Mutations in a minibinder against a bacterial DinB-like domain-containing protein

The target was a bacterial DinB-like domain-containing protein.

Target sequence: MAGRIALLAHQMAEAYGLLRGRVEGLDEDEFYWEPVPGCWTVHFDAGGRWVADYELPEPEPAPFTTIAWRLVHVATCKVMYHEYAFGPRALTWDSIEIPHTVADAVAMLEHGQALLTDDLRKLEEPELDRPRLTNWGDRWPTWQIFWTMVGHDLHHGAEIGVLRDLYRQRS

Starting binder sequence: VIDPDAPDTEEARAVYMNVVVSALKKKGVPEEDVRRYFEENPEATKAAHRDFVEGGEPMKKLAEFVLTVKAAVAAAQ

In silico complex, binder last:
């Protein structure tokens, strides 16, 4: 009988596969393509660091983004949710290194997916209900960490797909 | 090491406060001013975190507290 761990593992692999399919063949020009002025993106800031644009509260309406922003967002979130729920809580949003090339973003995405896959594999079924710390300062049942990352892959992956469709039609 | 039975409000609140600091730094508010607000307003900070965790609409609640702190720091200048 497949349990909740097996179900989450299947859902994680399926969602991740869809996301990875969306970024197949991505090059740097497409990664940074801005379909409209003022997109949130990844850039080198005045402080000498690579950053992803972010405002809290978010502007109204929500800003358009580059693919770079979406992919980096998913990749860094996998690392940070792992870090606080399962890891040593040493990374902060100020200290995490932001990838700024396709290759580095995909490498971080793969690393974050591997971390979370390993985290899930090590659990027993009752542990899915144990509260764990998030990188935002609340505590969630453990299953919700994995569900949230499945949602990230699907949500942002779909937006990346639309951006790639628009890119192909730009000329 | 994760301890799911430890009192999580202090550690979780510290993480929440770091997120607030980070958001305000991006808005040009120095980290030291934000941390001074927390030291001077500990009950308001605890209440904001509790509302964030418990009150629904967590991203809205976080955003509201960011703006509250920004206004308070500006008023103190």
């Amino acid at each position: 009988m497949a349990g909740r761990i097996a179900l989450l593992a299947h859902q994680m692999a399926e969602a991740y596969g869809l996301l990875r399919g969306r970024v197949e063949g991505l090059d740097e020009d497409e990664f940074y393509w801005e379909p409209v002025p003022g997109c949130w993106t990844v850039h080198f800031d005045a402080g000498g660091r690579w950053v992803a644009d972010y405002e809290l509260p978010e502007p109204e309406p929500a800003p358009f983004t580059t693919i770079a922003w979406r992919l980096v967002h998913v990749a860094t979130c996998k690392v940070m949710y792992h870090e606080y729920a399962f890891g040593p809580r040493a990374l902060t949003w100020d200290s995490i290194e932001i990838p700024h090339t396709v290759a580095d973003a995909v490498a971080m995405l793969e690393h974050g997916q591997a971390l979370l896959t390993d985290d899930l594999r090590k659990l027993e079924e009752p542990e899915l209900d144990r509260p764990r710390l998030t990188n935002w300062g609340d505590r969630w049942p453990t299953w919700q960490i994995f569900w949230t990352m499945v949602g990230h892959d699907l949500h942002h992956g779909a937006e990346i797909g639309v951006l790639r469709d628009l890119y192909r039609q730009r000329s | 090491v994760i301890d799911p039975d430890a009192p999580d409000t202090e550690e979780a609140r510290a993480v929440y406060m770091n997120v607030v600091v980070s958001a305000l730094k991006k808005k040009g508010v120095p980290e030291e001013d934000v941390r001074r607000y927390f030291e001077e307003n500990p009950e308001a900070t605890k209440a904001a975190h509790r509302d964030f965790v418990e009150g629904g609409e967590p991203m809205k609640k976080l955003a509201e507290f960011v703006l509250t702190v920004k206004a308070a720091v500006a008023a103190a200048q």

All structures and mutational effects described here were computed, and none was measured experimentally.

The K27Y mutant was a far poorer predicted binder than the starting design. Binder Lys27, in helix 1, had hydrogen bonded to the backbone of target Leu56, and with tyrosine the complex could not be placed reliably. A rigid ring probably cannot reach that backbone as a flexible lysine does.

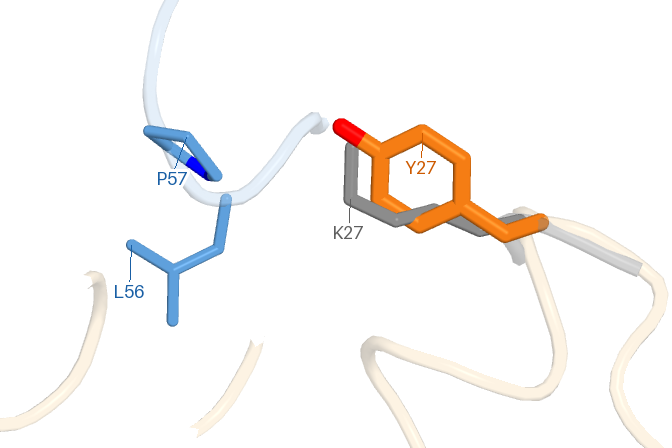
K27Y laid onto the earlier pose near target Leu56 and Pro57, with the old side chain gray, the new one orange and target residues blue. The close-ups each come from a single predicted structure, whose polar contacts are dashed; the text counts only contacts that most of the models share.

K25R left predicted binding essentially unchanged. Arginine preserved the salt bridge from this helix 1 position to target Asp94, suggesting that either long cation serves. Binder Pro7 and Ala12 gained contacts with target Arg139 to no net benefit, and the starting design remained the incumbent.

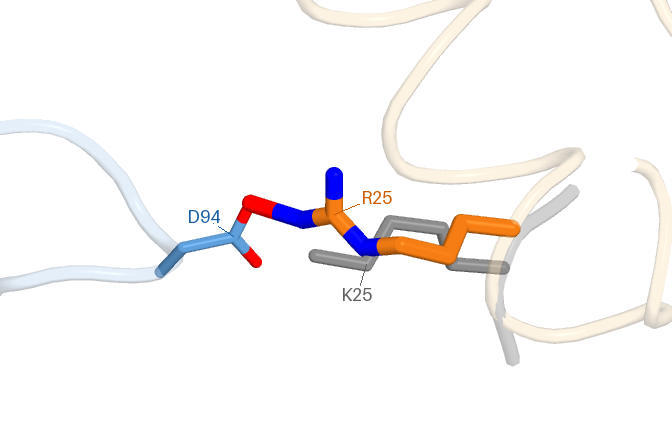
K25R beside target Asp94.

A63Y also came out level in the prediction and was not kept. Tyrosine in helix 4 lay against target Leu56 and Pro57, as alanine had, while binder Val15 lost contact with target Trp136. The site apparently had room for a ring but did not reward it.

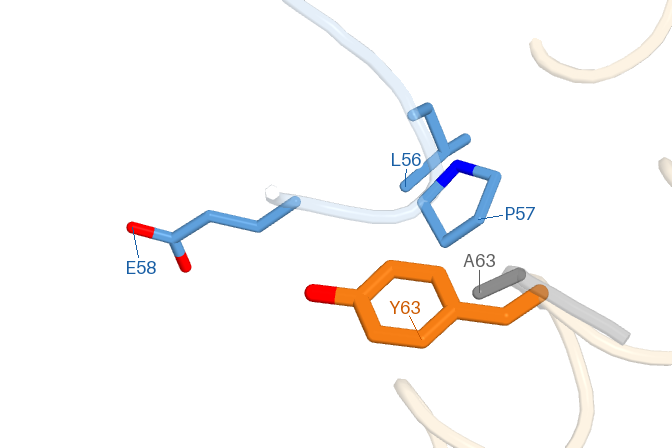
A63Y beside target Leu56, Pro57 and Glu58.

Predicted binding was much weaker for K25H+V53Q. His25 lost the salt bridge to target Asp94, and Gln53 in helix 3 gave up valine's marginal contact with target Gly137 and Asp138. The binder shifted, gaining contacts with target Arg139 and Pro57 but separating its Glu11 from target Arg89 and Leu133. Replacing lysine with a shorter, mostly neutral histidine may have contributed, although neither mutation was tested alone.

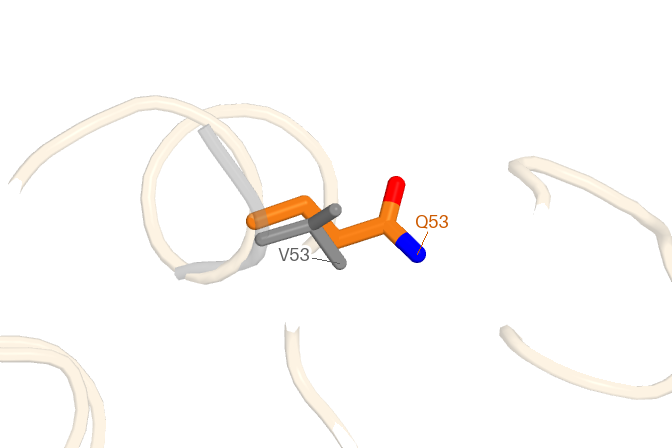
V53Q, with the old binder laid onto the new pose and no target residue close enough to draw.

V15T+V66A was computed to be strongly unfavorable. Binder Val15, in helix 1, had nestled among target Tyr84, Asn135, Trp136 and Gly137, and Val66, in helix 4, had rested on target Leu56. The mutant had no dependable binding mode. A hydroxyl in the first site or lost bulk in the second could have weakened nonpolar packing.

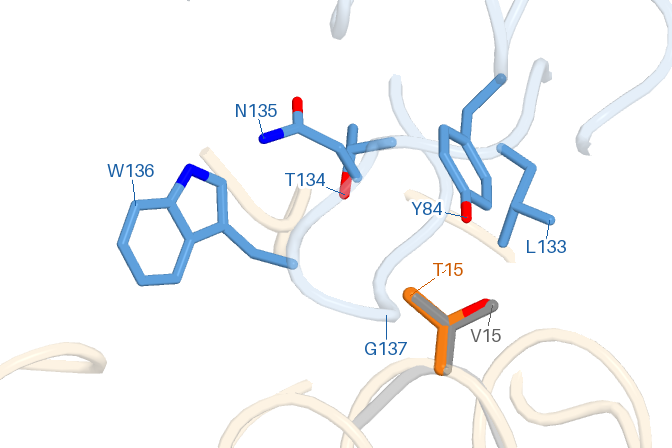
V15T laid onto the earlier pose near target Tyr84 and Leu133 through Gly137.

G55S was a better predicted binder and became the incumbent. Neither glycine nor serine at this binder loop position held a lasting contact with the target, and binder Val66 lost its packing against target Leu56. The contacts did not explain the gain, which might reflect a less flexible loop.

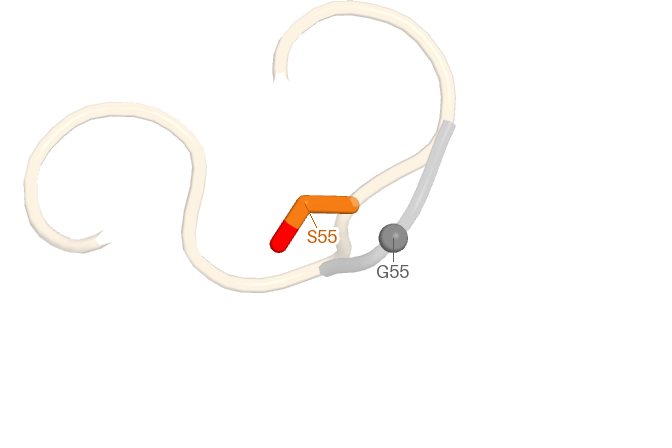
G55S, with no target residue close enough to draw.

K25N+L62F came out far behind the new incumbent in the prediction. Binder Lys25 had paired with target Asp94, and Leu62, in helix 4, had fitted against target Leu56 and Trp136. The mutant's position on the target was uncertain. Asparagine cannot form a salt bridge and phenylalanine may have crowded the hydrophobic site, but their effects could not be separated.

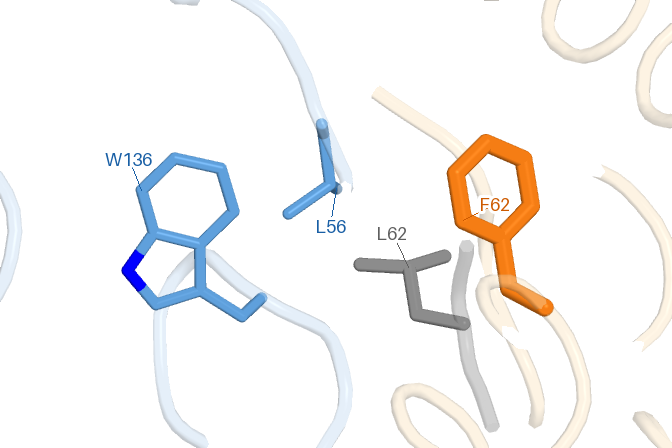
L62F beside target Leu56 and Trp136.

K26F+A63N was markedly inferior by the score. In helix 1, Lys26 had only grazed target Ala52 and Tyr54, whereas phenylalanine lay against target Tyr54 and Glu55. Asn63 kept alanine's contact with target Pro57. Binder Glu31 also came close to the like-charged target Asp94. That repulsion, the lost positive charge or a polar amide beside proline may have outweighed the added packing.

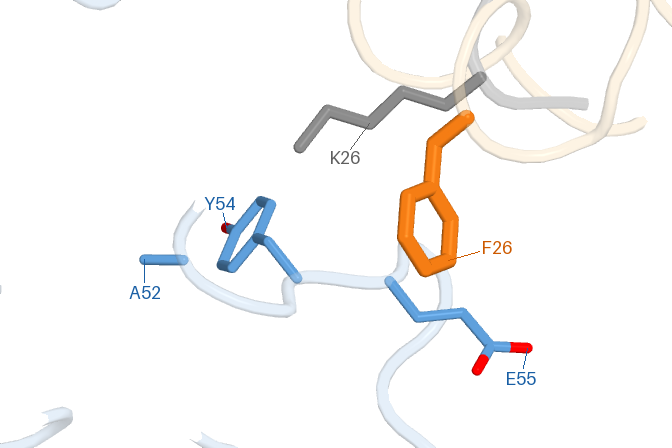
K26F beside target Ala52, Tyr54 and Glu55.

L67F was a poorer predicted binder. Both side chains at this helix 4 position touched target Pro57, so the larger ring found no additional partner. The contacts offered no clear reason for the decline.

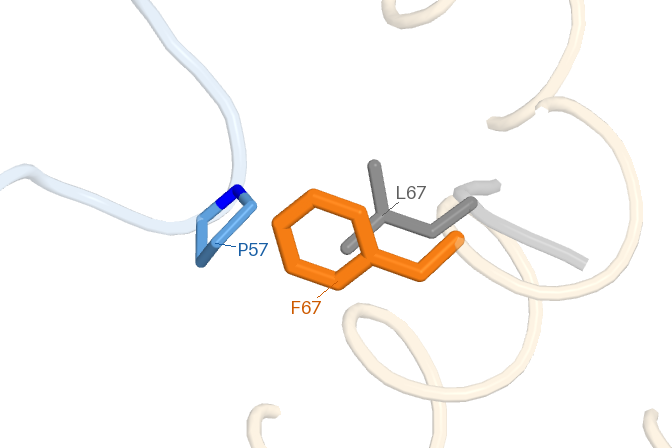
L67F beside target Pro57.

With V19F, predicted binding was much weaker. Binder Val19, in helix 1, had sat against target Trp136, and phenylalanine reached target Trp93 as well. Since the extra contact accompanied a large loss, the space by these tryptophans probably suited a compact side chain better.

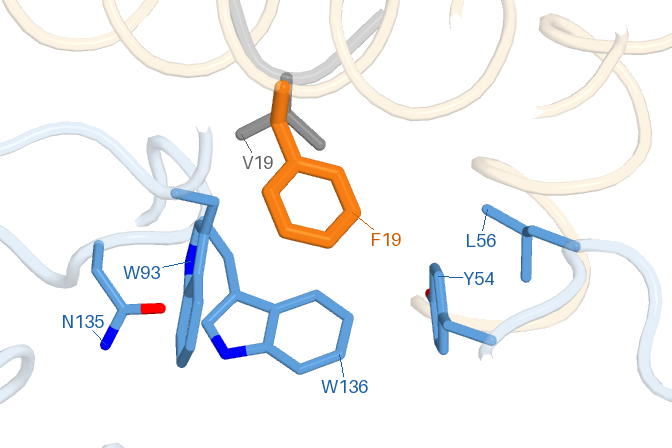
V19F among target Tyr54, Leu56, Trp93, Asn135 and Trp136.

K26E was computed to be unfavorable. Glutamate lost the light contact that binder Lys26 had made with target Ala52 and Tyr54. Both replacements tried here removed a long, positive side chain, so lysine may have contributed more than its sparse contacts implied.

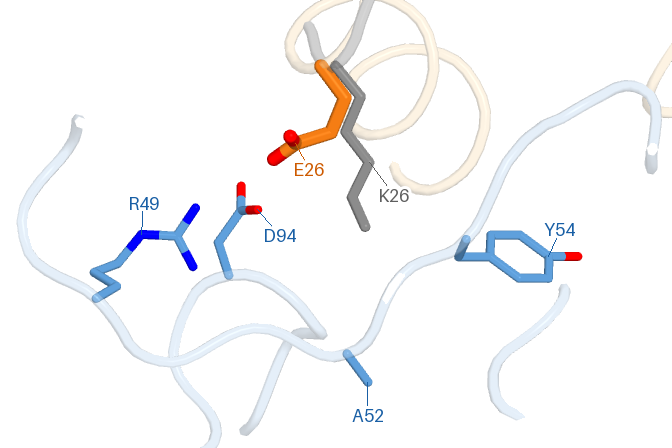
K26E near target Arg49, Ala52, Tyr54 and Asp94.

P30A+K61P came out ahead in the prediction and was carried forward together with G55S. Binder position 30, in a loop, and position 61, in helix 4, had no persistent target contact before or after, but binder Lys26 now settled against target Tyr54. Removing one proline and adding another may have adjusted the backbone, so any benefit was probably indirect.

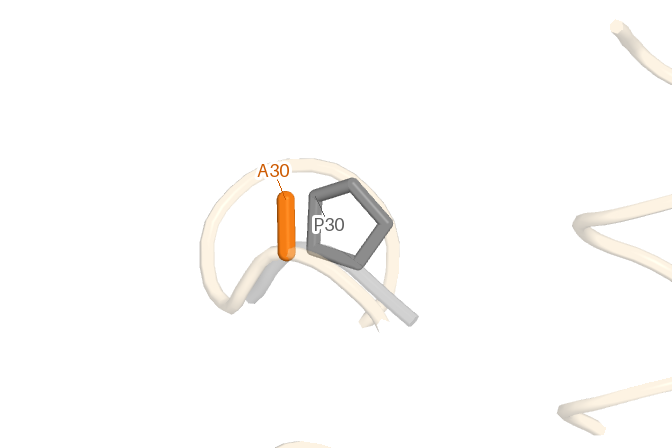
P30A, with no target residue close enough to draw.

P4D+S22H was superior by the score and became the incumbent. Ser22, in helix 1, had by then only brushed target Trp93 and Asp94. Histidine lay against target Tyr54 and Trp93 and hydrogen bonded to Asp94, while binder Ala12 and Lys25 gained packing with target Gly137 and Asp94, respectively. In the binder's N-terminal loop, Asp4 lost proline's faint contact with target Pro131. An aromatic ring that also hydrogen bonds plausibly suited the mixed site at position 22, but its contribution was not isolated.

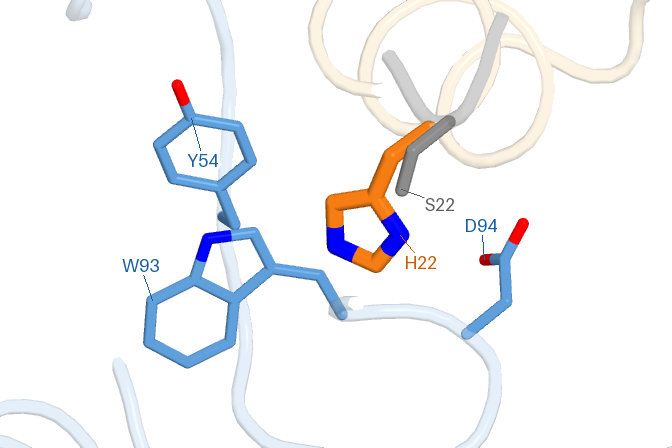
S22H beside target Tyr54, Trp93 and Asp94.

A63E+V66W was a far poorer predicted binder. In helix 4, Ala63 had contacted target Leu56 and Pro57, and Val66 had just reached Leu56. No trustworthy arrangement emerged for the mutant. A charge against this nonpolar patch or the bulk of tryptophan could have been responsible.

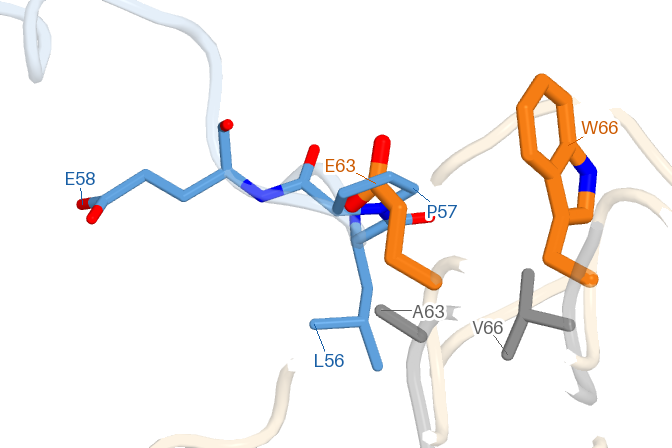
A63E+V66W laid onto the earlier pose near target Leu56, Pro57 and Glu58.

Predicted binding was weaker for V15I+F52N. Binder Ile15 kept valine's contacts with target Tyr84, Asn135 and Gly137 and added Leu133 and Trp136. In helix 3, however, Phe52 had covered target Trp136 and Asp138, and asparagine only skimmed Asp138. Binder Asp8 and Glu11 also lost their backbone hydrogen bond and salt bridge, respectively, with target Arg139. Loss of the aromatic ring was a likely cost, although isoleucine may have shared responsibility.

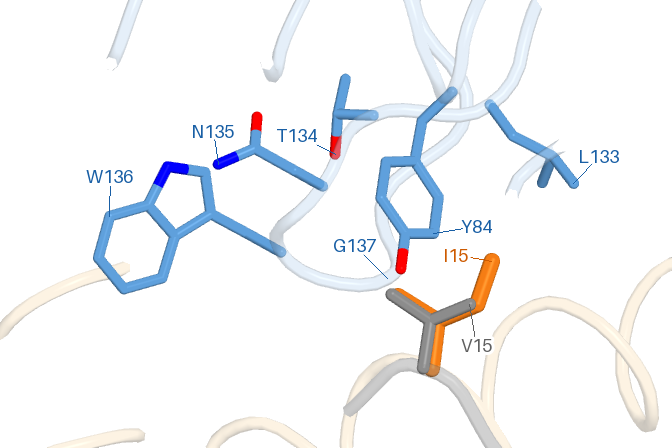
V15I beside target Tyr84 and Leu133 through Gly137.

The best design overall was P4D+S22H+P30A+G55S+K61P. Its predicted binding was far stronger than that of the starting design, and its interface was modelled with confidence.

Final binder sequence: VIDDDAPDTEEARAVYMNVVVHALKKKGVAEEDVRRYFEENPEATKAAHRDFVESGEPMKPLAEFVLTVKAAVAAAQ

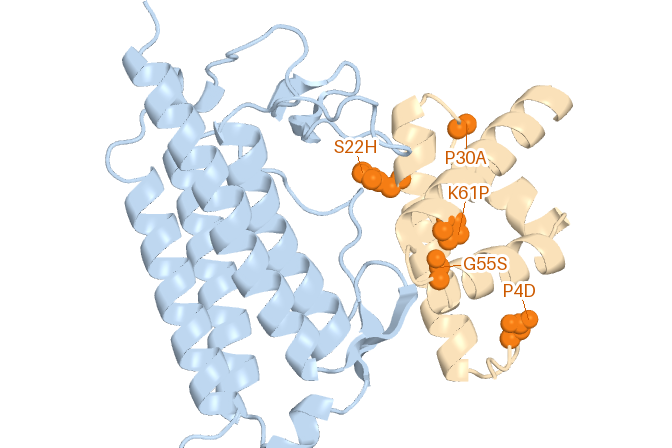
The final complex, with the target pale blue, the binder pale orange and side chains that differ from the start shown as orange spheres.

Overall, the predictions favored a binder that surrounded target Trp136 with Val19, Phe52, Met59 and Leu62, placed Val15 against target Tyr84, Asn135 and Gly137, and covered target Leu56 and Pro57 with Ala23, Leu62, Ala63 and Leu67. Around this nonpolar core, they favored a long cation at binder position 25 for target Asp94, and lysines at 26 and 27 for the backbone of target Ala52 and Leu56. The best design also had His22 by target Tyr54, Trp93 and Asp94, His49 bonded to the backbone of target Gly137, and acidic Asp8 and Glu11 by target Arg139, with Glu11 also reaching Arg89. Changes to the binder's loops and other sites away from the target featured in every predicted gain.

The predictions argued against aromatic rings at binder positions 19, 27 and 67 and against glutamate at 26. Evidence from paired mutations alone also cautioned against losing the charge at 25 or the ring at 52, placing polar side chains at 15 or 63, enlarging Leu62 and resizing Val66. Additional contacts did not by themselves make a better predicted binder.